Editing a helical minibinder against a bacterial DUF4123 protein

A glutamine in a loop of the target, a bacterial DUF4123 domain-containing protein, marked the site where the first and third helices of this 64-residue minibinder came together. Around it lay a nearby tyrosine, a stretch of beta strands and several loops bearing charged side chains. All structures and outcomes here came from a structure prediction model, so real binding may differ.

Target sequence: MTYLISPAEPTALKIKLAPLVKQLQAQWQPIEIRPIDQLQRAYSLEWTILINQRRLEGLLERNGQSIVLDGQLSDCAQFALWLRALIDPQYQLFFYDQGYSADIELREGITATEIVHRFSRWQTSEFPVFQLPFSPPKDTRPPAMPPHGSQLPGVVAI

Starting binder sequence: MDRLERYERIMERYAGLSPEGYELYLRFKALREEFFESGGNSEELSEELDVIYYDFLRVLRRNR

The two are predicted to dock like this:
């Protein structure tokens, strides 16, 4: 499953490649780390670790704002907490699933159990599959303009 | 199911919530067409599509 660690908006935060590599190598063994030198690539770093005897793959976005994780939820949550501890707490960070079923702020003191519980499919998320999420004080709805899907090949959604 | 198709369906569902989200949805569709027309093997275009989708998720979070 794919998860995203990111601030909600662009910030002064920049996760720098060399310090991240140093911290990854110090914490996770065995590890495979590959810098991505081609500037046209959206990612600048790729790594693979074993955590709880399972593979976890990570990507650093070139702008230093975001990390993409691919692995088991509990392992990705554990990794996310390790990363949160390295980043100045003044920068808000969120943990998102790729399927847009939930997100959660990585606040100081949050636990892996709390993250896993938030993303459990037995628990209702703030982003329900059946309804649009609203916050009335922050509601910025554009005029109702249905997205046009005429260029889709008519593939059945799962 | 194709991940890019899944992303587009999610974006289509929520694109009406904000002008920024709607613009990202339109950019995604145009770039996905380019990606398909190029043979569907461009790692650069595939990654750019992921980034647009992740930007869309961030817009959804900001507008809560």
């Amino acid at each position: 499953m794919t998860y995203l660690i990111s601030p909600a908006e662009p910030t002064a935060l920049k996760i720098k490649l060399a310090p991240l590599v140093k911290q990854l190598q110090a914490q996770w063994q065995p590890i495979e780390i590959r810098p991505i030198d081609q500037l046209q690539r959206a990612y600048s770093l790729e790594w693979t670790i074993l955590i709880n005897q399972r593979r976890l793959e990570g990507l650093l976005e070139r702008n230093g704002q975001s990390i993409v994780l691919d692995g088991q939820l509990s392992d990705c949550a554990q990794f996310a907490l390790w990363l949160r501890a390295l980043i100045d707490p003044q920068y808000q960070l969120f943990f998102y699933d790729q399927g847009y079923s939930a997100d959660i702020e990585l606040r100081e003191g949050i636990t892996a159990t709390e993250i896993v519980h938030r993303f459990s499919r037995w628990q209702t998320s703030e982003f329900p599959v059946f309804q649009l999420p609203f916050s009335p004080p922050k509601d910025t709805r554009p005029p109702a303009m249905p997205p046009h899907g005429s260029q889709l090949p008519g593939v059945v959604a799962i | 199911m194709d991940r890019l198709e899944r992303y587009e369906r999610i974006m289509e569902r929520y694109a009406g919530l904000s002008p920024e989200g709607y613009e990202l949805y339109l950019r995604f569709k145009a770039l996905r067409e380019e990606f398909f027309e190029s043979g569907g093997n461009s790692e650069e275009l595939s990654e750019e599509l992921d980034v647009i989708y992740y930007d869309f998720l961030r817009v959804l979070r900001r507008n809560r």

In the starting model, that glutamine, the target's Gln98, met the binder's Arg6, Tyr7 and Tyr53. The binder's third helix ran from the target's Gln40 and Arg41 at one end, across the strands, to its Asp103 and Glu126 at the other. Each variant was made from the best design so far, the incumbent, and compared with it.

1. What the edit of Arg64 to Glu produced was much weaker predicted binding. Arg64, the binder's last residue, had formed salt bridges with the target's Asp103 and Glu126, although it also lay near the like-charged Arg118. The variant could not be placed on the target with confidence. Reversing the charge presumably turned attraction to those acids into repulsion, which outweighed any relief near Arg118. The starting design remained the incumbent.

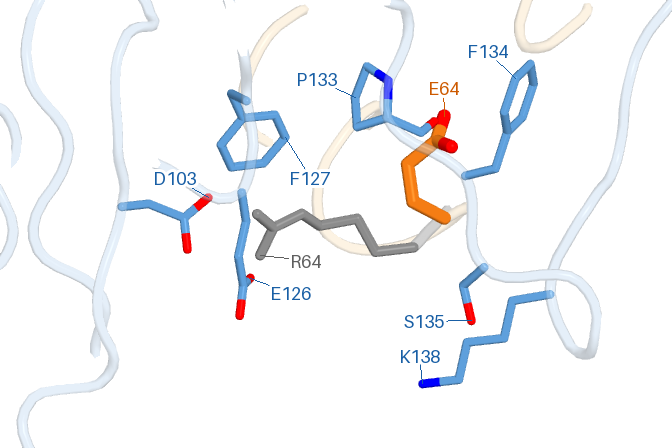
Arg64 to Glu, laid onto the earlier pose near the target's Asp103 and Glu126, with the old side chain gray, the new one orange and target residues blue. Throughout, dashed lines are the polar contacts of just the one model drawn; the text follows the consensus of the predictions, so the two can differ.

2. Computationally, the binder carrying Glu12 to Asn, Leu60 to Ala and Arg64 to Tyr bound far less favorably than the incumbent, and was set aside. Glu12, in the first helix, had made no consistent contact, whereas Leu60, late in the third, had rested against the target's Tyr100. No reliable pose emerged. Alanine offers little surface to an aromatic ring and tyrosine cannot replace arginine's salt bridges, so either loss could have mattered, but the three edits were not separated.

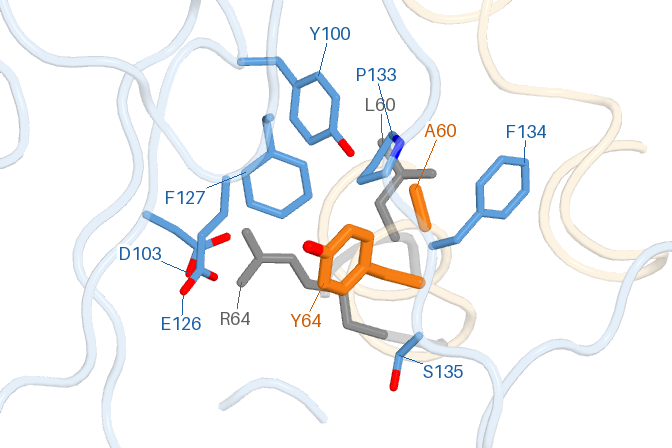
Leu60 to Ala and Arg64 to Tyr, laid onto the earlier pose near the target's Tyr100, Asp103 and Glu126.

3. According to the structural model, Tyr22 to Arg left binding about the same. The tyrosine, in the second helix, had lain against the target's Met145, and the arginine found no lasting partner. The binder also shifted, losing the salt bridge from its Arg58 to the target's Glu61. That so little followed suggested that the contact with methionine was peripheral in this design. Tyr22 was retained.

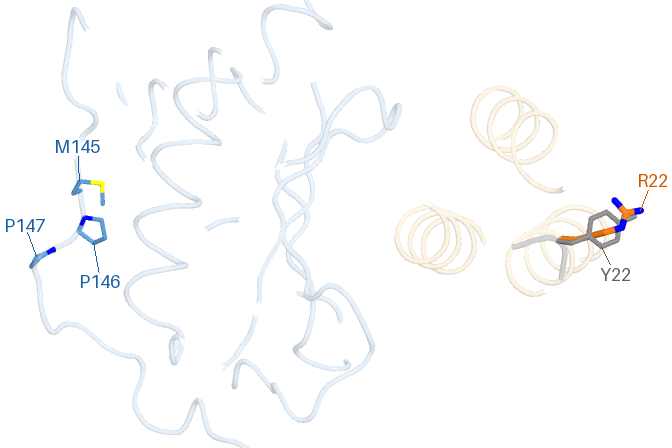
Tyr22 to Arg beside the target's Met145, Pro146 and Pro147.

4. The expected effect of Lys29 to Glu on affinity was strongly detrimental. Lys29 sat in the second helix without a regular partner on the target, yet the variant gave no trustworthy complex. The contacts did not explain this. A charge reversal might have disturbed the already acid-rich binder itself, but that was only a possibility. The lysine stayed.

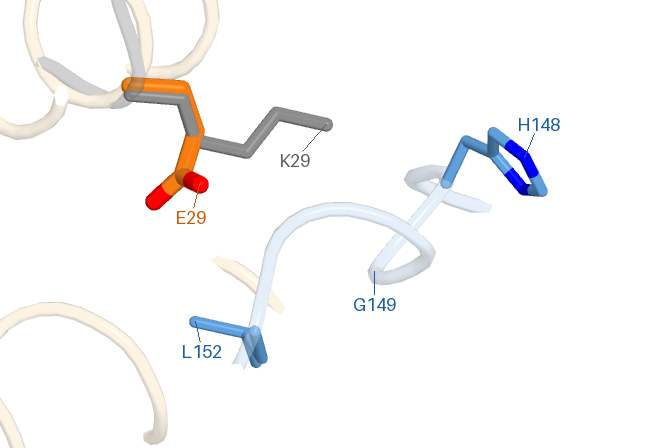
Lys29 to Glu, laid onto the earlier pose near the target's His148, Gly149 and Leu152.

5. Changing Glu44 to Leu produced essentially unaltered binding in the prediction. Near the start of the third helix, the glutamate had leaned on the target's Gln40 without forming a salt bridge. Leucine kept that contact and, with the pose shifted, reached the target's Arg41 too. The charge at this position therefore seemed dispensable, but the extra contact brought no evident gain, and the incumbent stood.

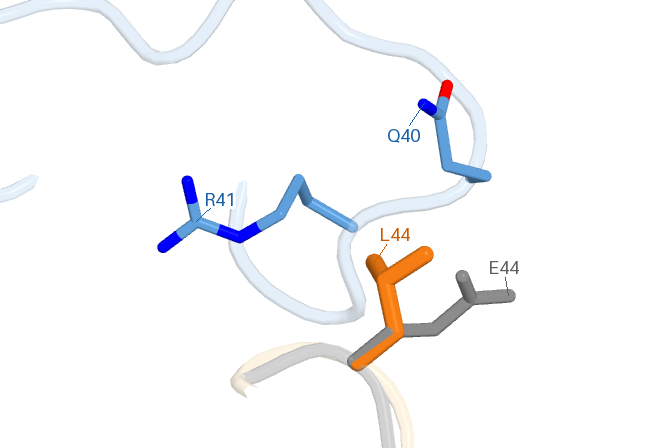
Glu44 to Leu beside the target's Gln40 and Arg41, with the old binder laid onto the new pose.

6. In the calculation, the binder carrying Glu8 to Phe, Glu12 to Asp and Ala15 to Asn compared very unfavorably with the incumbent. None of these first-helix positions had held a steady contact with the target, and the variant's placement was uncertain, so no particular lost interaction accounted for the result. Aspartate and asparagine are poorer helix formers than glutamate and alanine, which may have unsettled the helix, though the phenylalanine could also have contributed. None of the edits was kept.

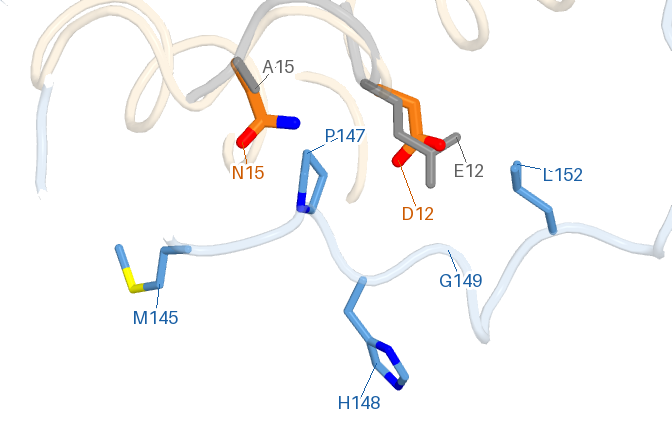
Glu12 to Asp and Ala15 to Asn, laid onto the earlier pose near the target's Met145, Pro147 and His148.

7. The model indicated that Glu44 to Asn left binding largely unaffected. Asparagine lay against the target's Gln40 as glutamate had, while the binder moved and its Arg61 ceased to rest on the target's Ala8. With an acid, a leucine and now a small amide all performing similarly, position 44 looked tolerant. The starting design was still the incumbent.

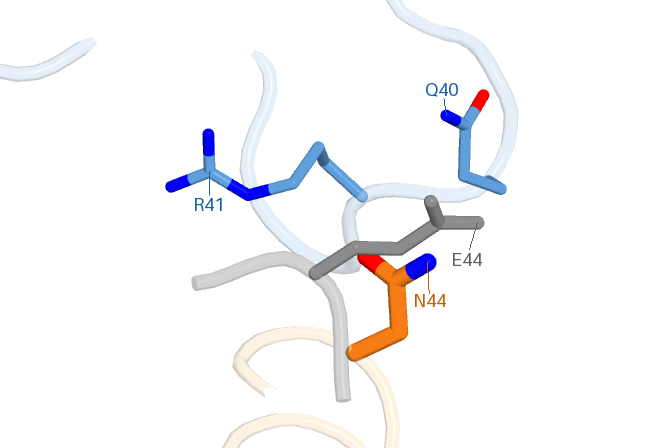
Glu44 to Asn beside the target's Gln40 and Arg41.

8. For Ser18 to Arg, the predicted effect on affinity was detrimental. Ser18 lay in the loop between the first two helices and did not regularly touch the target, and the variant yielded no dependable pose, leaving the contacts uninformative. A serine just ahead of a helix often caps it by hydrogen bonding to the backbone, a job arginine does poorly, so the cost may have been internal to the binder. The serine was kept.

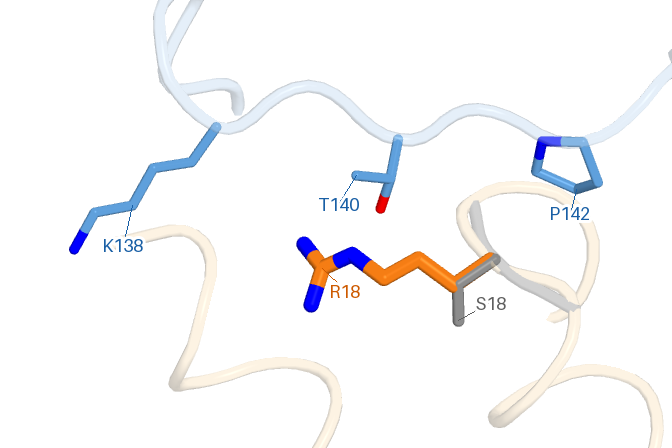
Ser18 to Arg, laid onto the earlier pose near the target's Lys138, Thr140 and Pro142.

9. What Asp50 to Glu and Val51 to Ile produced together was tighter predicted binding. In the middle of the third helix, Asp50 had only grazed the target's Tyr43, and Val51 had scarcely reached its Ala42 and Glu61. Glu50 now hydrogen bonded to Tyr43, and Ile51 packed against the target's Ala42, Tyr43 and Glu61. As the pose adjusted, the binder's Glu47 also settled against Ala42. Each edit added one carbon while preserving the side chain's character, apparently enough to close a gap, although their separate shares were unknown. This variant became the incumbent.

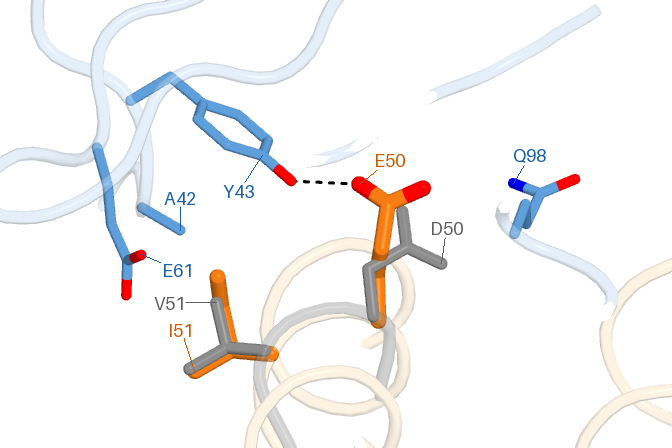
Asp50 to Glu and Val51 to Ile beside the target's Ala42, Tyr43 and Glu61.

10. Computationally, the binder carrying Glu44 to Val bound more favorably than the new incumbent and replaced it. Valine rested on the target's Gln40, just as glutamate had, so the contacts offered no explanation beyond a shift in pose. Neither loss of charge nor hydrophobicity was a sufficient account, since asparagine and leucine had made little difference. Valine's compact, branched shape may have fitted better, but those earlier edits were made before positions 50 and 51 changed, so the comparison was imperfect.

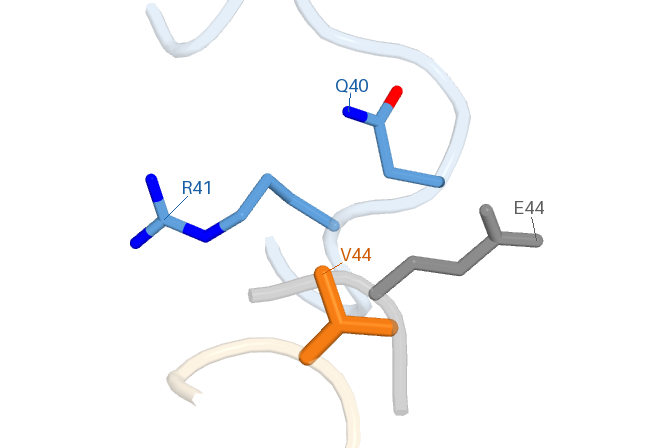
Glu44 to Val beside the target's Gln40 and Arg41.

11. According to the model, Arg62 to Lys decreased binding. At the far end of the third helix, the arginine had hydrogen bonded to the backbone of the target's Ala8 and lain against both Ala8 and Glu9. Lysine retained only the Glu9 contact, and in the shifted pose the binder's Glu47 drew away from the target's Ala42. Since the charge was conserved, the reach and hydrogen bonding of the guanidinium group were probably what counted. Arg62 stayed.

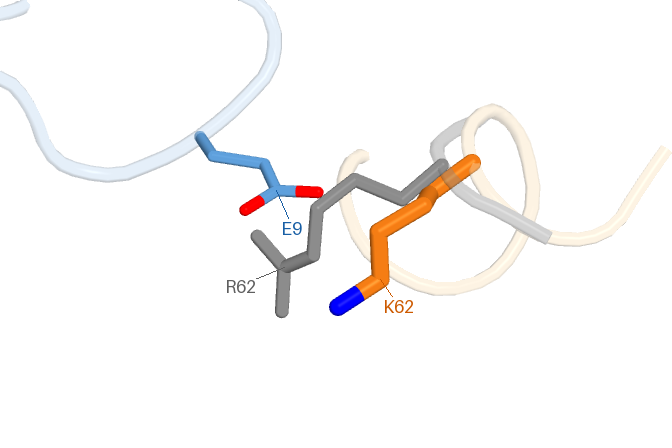
Arg62 to Lys beside the target's Glu9, with the old binder laid onto the new pose.

12. The computed effect on affinity of Tyr7 to Glu with Arg13 to Lys was severely detrimental. In the first helix, Tyr7 had both hydrogen bonded to the target's Gln98 and packed against it. Glutamate preserved a hydrogen bond but lost the packing, and the binder moved. Position 13 had no persistent contact in either the incumbent or the variant. The missing ring was thus the likelier cause, though the lysine could not be excluded, and both edits were dropped.

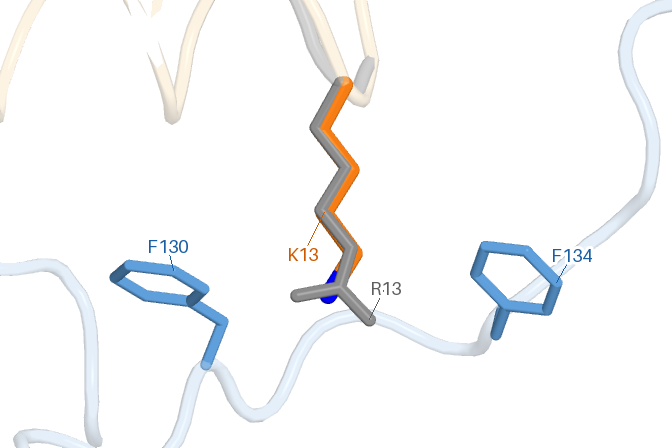
Arg13 to Lys near the target's Phe130 and Phe134, with the old binder laid onto the new pose.

13. Combining Glu12 to Lys, Tyr53 to Trp and Arg62 to Tyr produced much weaker modelled binding. Lys12 merely brushed the target's Pro143, where glutamate had had no steady contact. Trp53 kept the hydrogen bond to the backbone of the target's Gln98 but lost tyrosine's packing on that residue. Tyr62, like the earlier lysine, touched the target's Glu9 but gave up Ala8. The pose shifted, also separating the binder's Glu47 from Ala42 and its Arg61 from Ala8. Several anchors seemed to loosen at once, no single edit could be blamed, and the incumbent held.

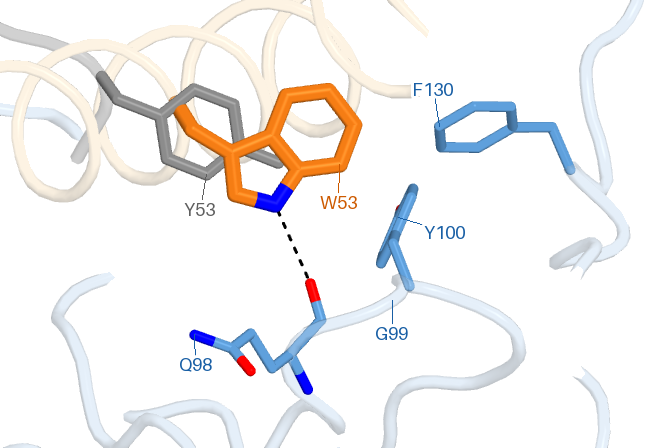
Tyr53 to Trp beside the target's Gln98, Gly99 and Tyr100.

14. In the prediction, the binder carrying Arg58 to Phe bound far less favorably than the incumbent. From the third helix, Arg58 had hydrogen bonded to the target's Ser6 and Ser66, both in strands. With phenylalanine the model found no convincing arrangement. A rigid, nonpolar ring cannot donate those hydrogen bonds and was probably ill suited to this polar patch of the sheet, so the arginine remained.

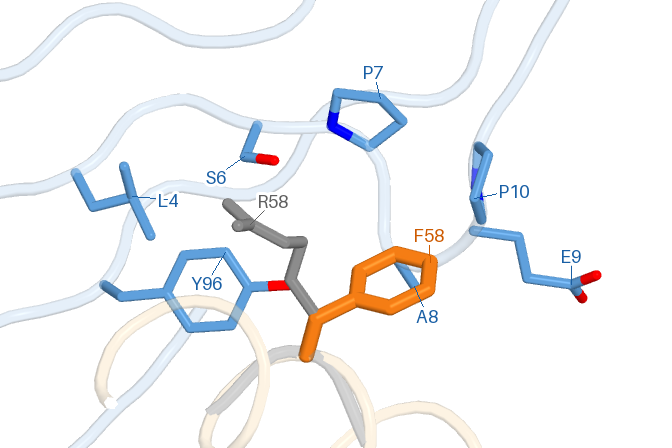
Arg58 to Phe, laid onto the earlier pose near the target's Leu4, Ser6 and Tyr96.

15. The structural model had Arg6 to Lys increasing binding. Although this first-helix arginine had hydrogen bonded to the target's Gln98 in the starting design, it no longer held a stable contact in the incumbent. Lysine only skimmed the target's Gly99, which hardly explained the gain. The slimmer side chain may have allowed the accompanying change in pose. The variant took over as incumbent.

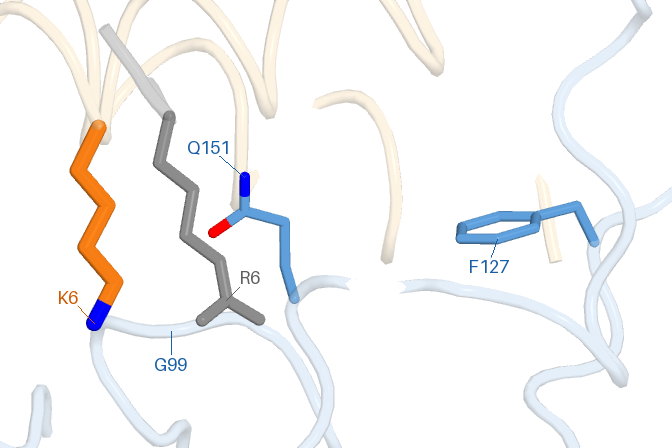
Arg6 to Lys near the target's Gly99, Phe127 and Gln151.

16. The expected effect on affinity of Tyr7 to Phe, Ile10 to Phe and Ser46 to Lys was beneficial, making this the next incumbent. Phe7 gave up the hydrogen bond to the target's Gln98 but kept the packing, the reverse of the glutamate in variant 12. Phe10 lay against the target's Tyr100, where isoleucine had touched both Gly99 and Tyr100. Position 46, in the third helix, had no regular contact before or after. As the binder resettled, its Arg3 gained a hydrogen bond to Gln98 and its Leu57 reached the target's Tyr96 and Gln98. Meanwhile its Tyr14, Glu47 and Arg61 lost packing on Tyr100, Ala42 and Tyr96, respectively. Aromatic rings plausibly suited the flat amide and phenol faces of this loop, but the gain belonged to the edits as a group.

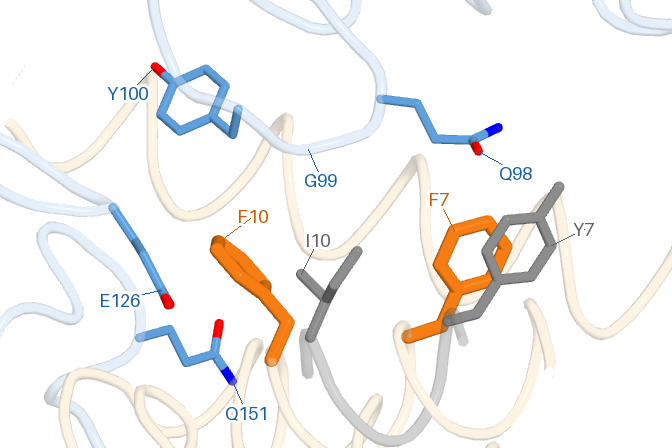
Tyr7 to Phe and Ile10 to Phe beside the target's Gln98, Gly99 and Tyr100.

17. What Arg3 to Glu and Tyr54 to His produced was far weaker predicted binding. Glu3, near the binder's amino terminus, only brushed the target's Gln98, to which arginine had hydrogen bonded. Tyr54, in the third helix, had covered the target's Leu4, Val68 and Gln98 and also hydrogen bonded to that glutamine. The smaller histidine kept only Leu4 and bonded instead to the target's Glu61. With the pose shifted, the binder's Arg62 also left the target's Pro10. Both edits loosened the hold on Gln98, a likely source of the loss, and neither was kept.

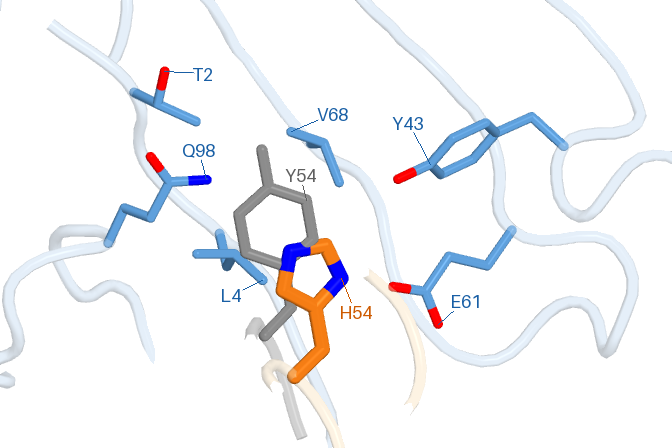
Tyr54 to His among the target's Leu4, Glu61, Val68 and Gln98.

18. Computationally, the binder carrying Tyr54 to Phe alone compared unfavorably with the incumbent. Phenylalanine still covered the target's Leu4 and Val68 but lost both the hydrogen bond and the packing with Gln98. The binder moved, its Leu17 meeting the target's Pro137 while its Arg62 again parted from Pro10. Only a hydroxyl had been removed, which suggested that the link to Gln98, also missing with histidine, was valuable in itself. Tyr54 stayed.

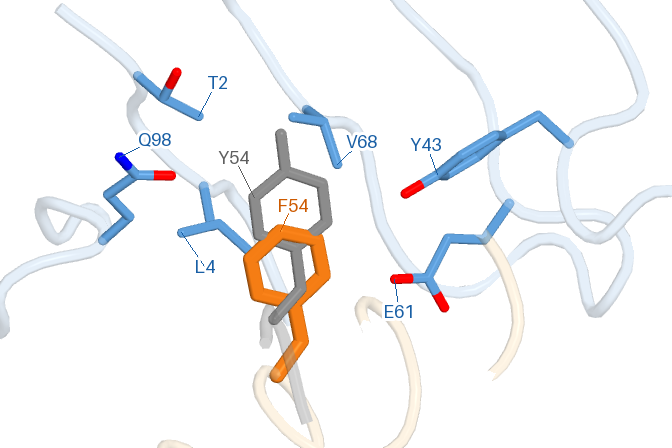
Tyr54 to Phe among the target's Leu4, Val68 and Gln98.

19. According to the model, Glu37 to Ala left binding about where it was. Neither side chain at this second-helix position engaged the target, although the pose shifted. That was consistent with a surface position away from the interface accepting another good helix former. The edit was not carried forward.

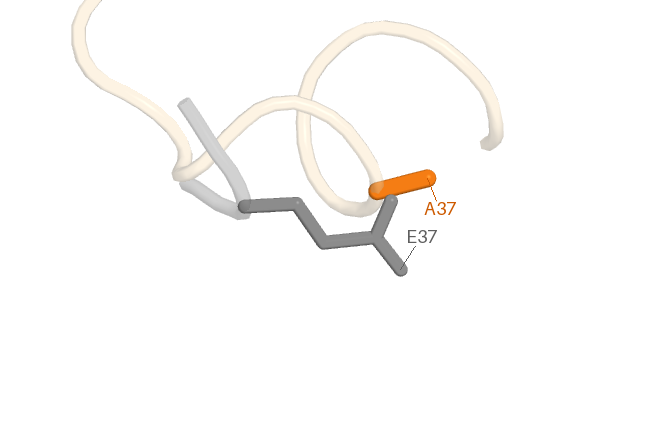
Glu37 to Ala, with no target residue close enough to be drawn.

The best design overall was variant 16, which had a confidently modelled interface and was predicted to bind far better than the start. It carried Arg6 to Lys, Tyr7 to Phe, Ile10 to Phe, Glu44 to Val, Ser46 to Lys, Asp50 to Glu and Val51 to Ile.

Final binder sequence: MDRLEKFERFMERYAGLSPEGYELYLRFKALREEFFESGGNSEVLKEELEIIYYDFLRVLRRNR

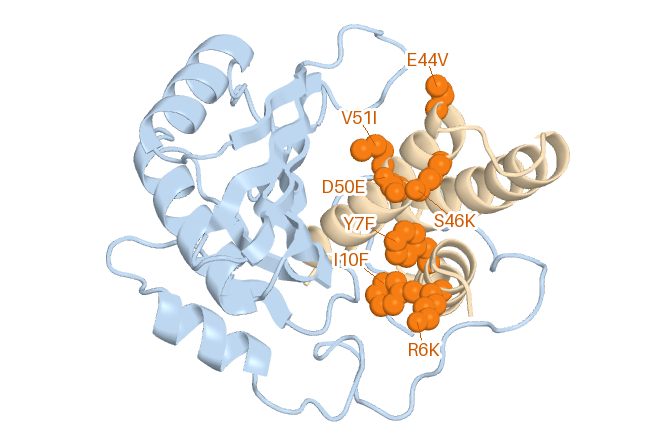
The whole final complex, with the target pale blue, the binder pale orange and the side chains that differ from the start shown as orange spheres.

For this target, the predictions favored a binder that enclosed the loop from Gln98 to Tyr100. On the binder, that meant rings at positions 7 and 10, hydrogen bonds from Arg3 and Tyr53, nonpolar support from Leu57, and above all a tyrosine at 54, whose ring covered the target's Leu4 and Val68 while its hydroxyl reached Gln98. Lysine was preferred to arginine at 6. Along the target's loop from Gln40 to Tyr43, the favored arrangement had the binder's Glu43 and Glu47 pairing with Arg41, valine at 44, and the longer glutamate and isoleucine together at 50 and 51.

The binder's carboxyl end was best served by arginines. In the final model, Arg58 paired with the target's Glu61, Arg62 with Glu9 and Arg64 with Asp103, while Arg61, never edited, bonded to the backbone of Pro7 and Ala8. The predictions argued against a ring at 58, lysine at 62, an acid at 64 and edits that loosened the packing around Gln98. They also favored leaving Ser18 and Lys29 alone, since even residues with no steady target contact could be costly to change.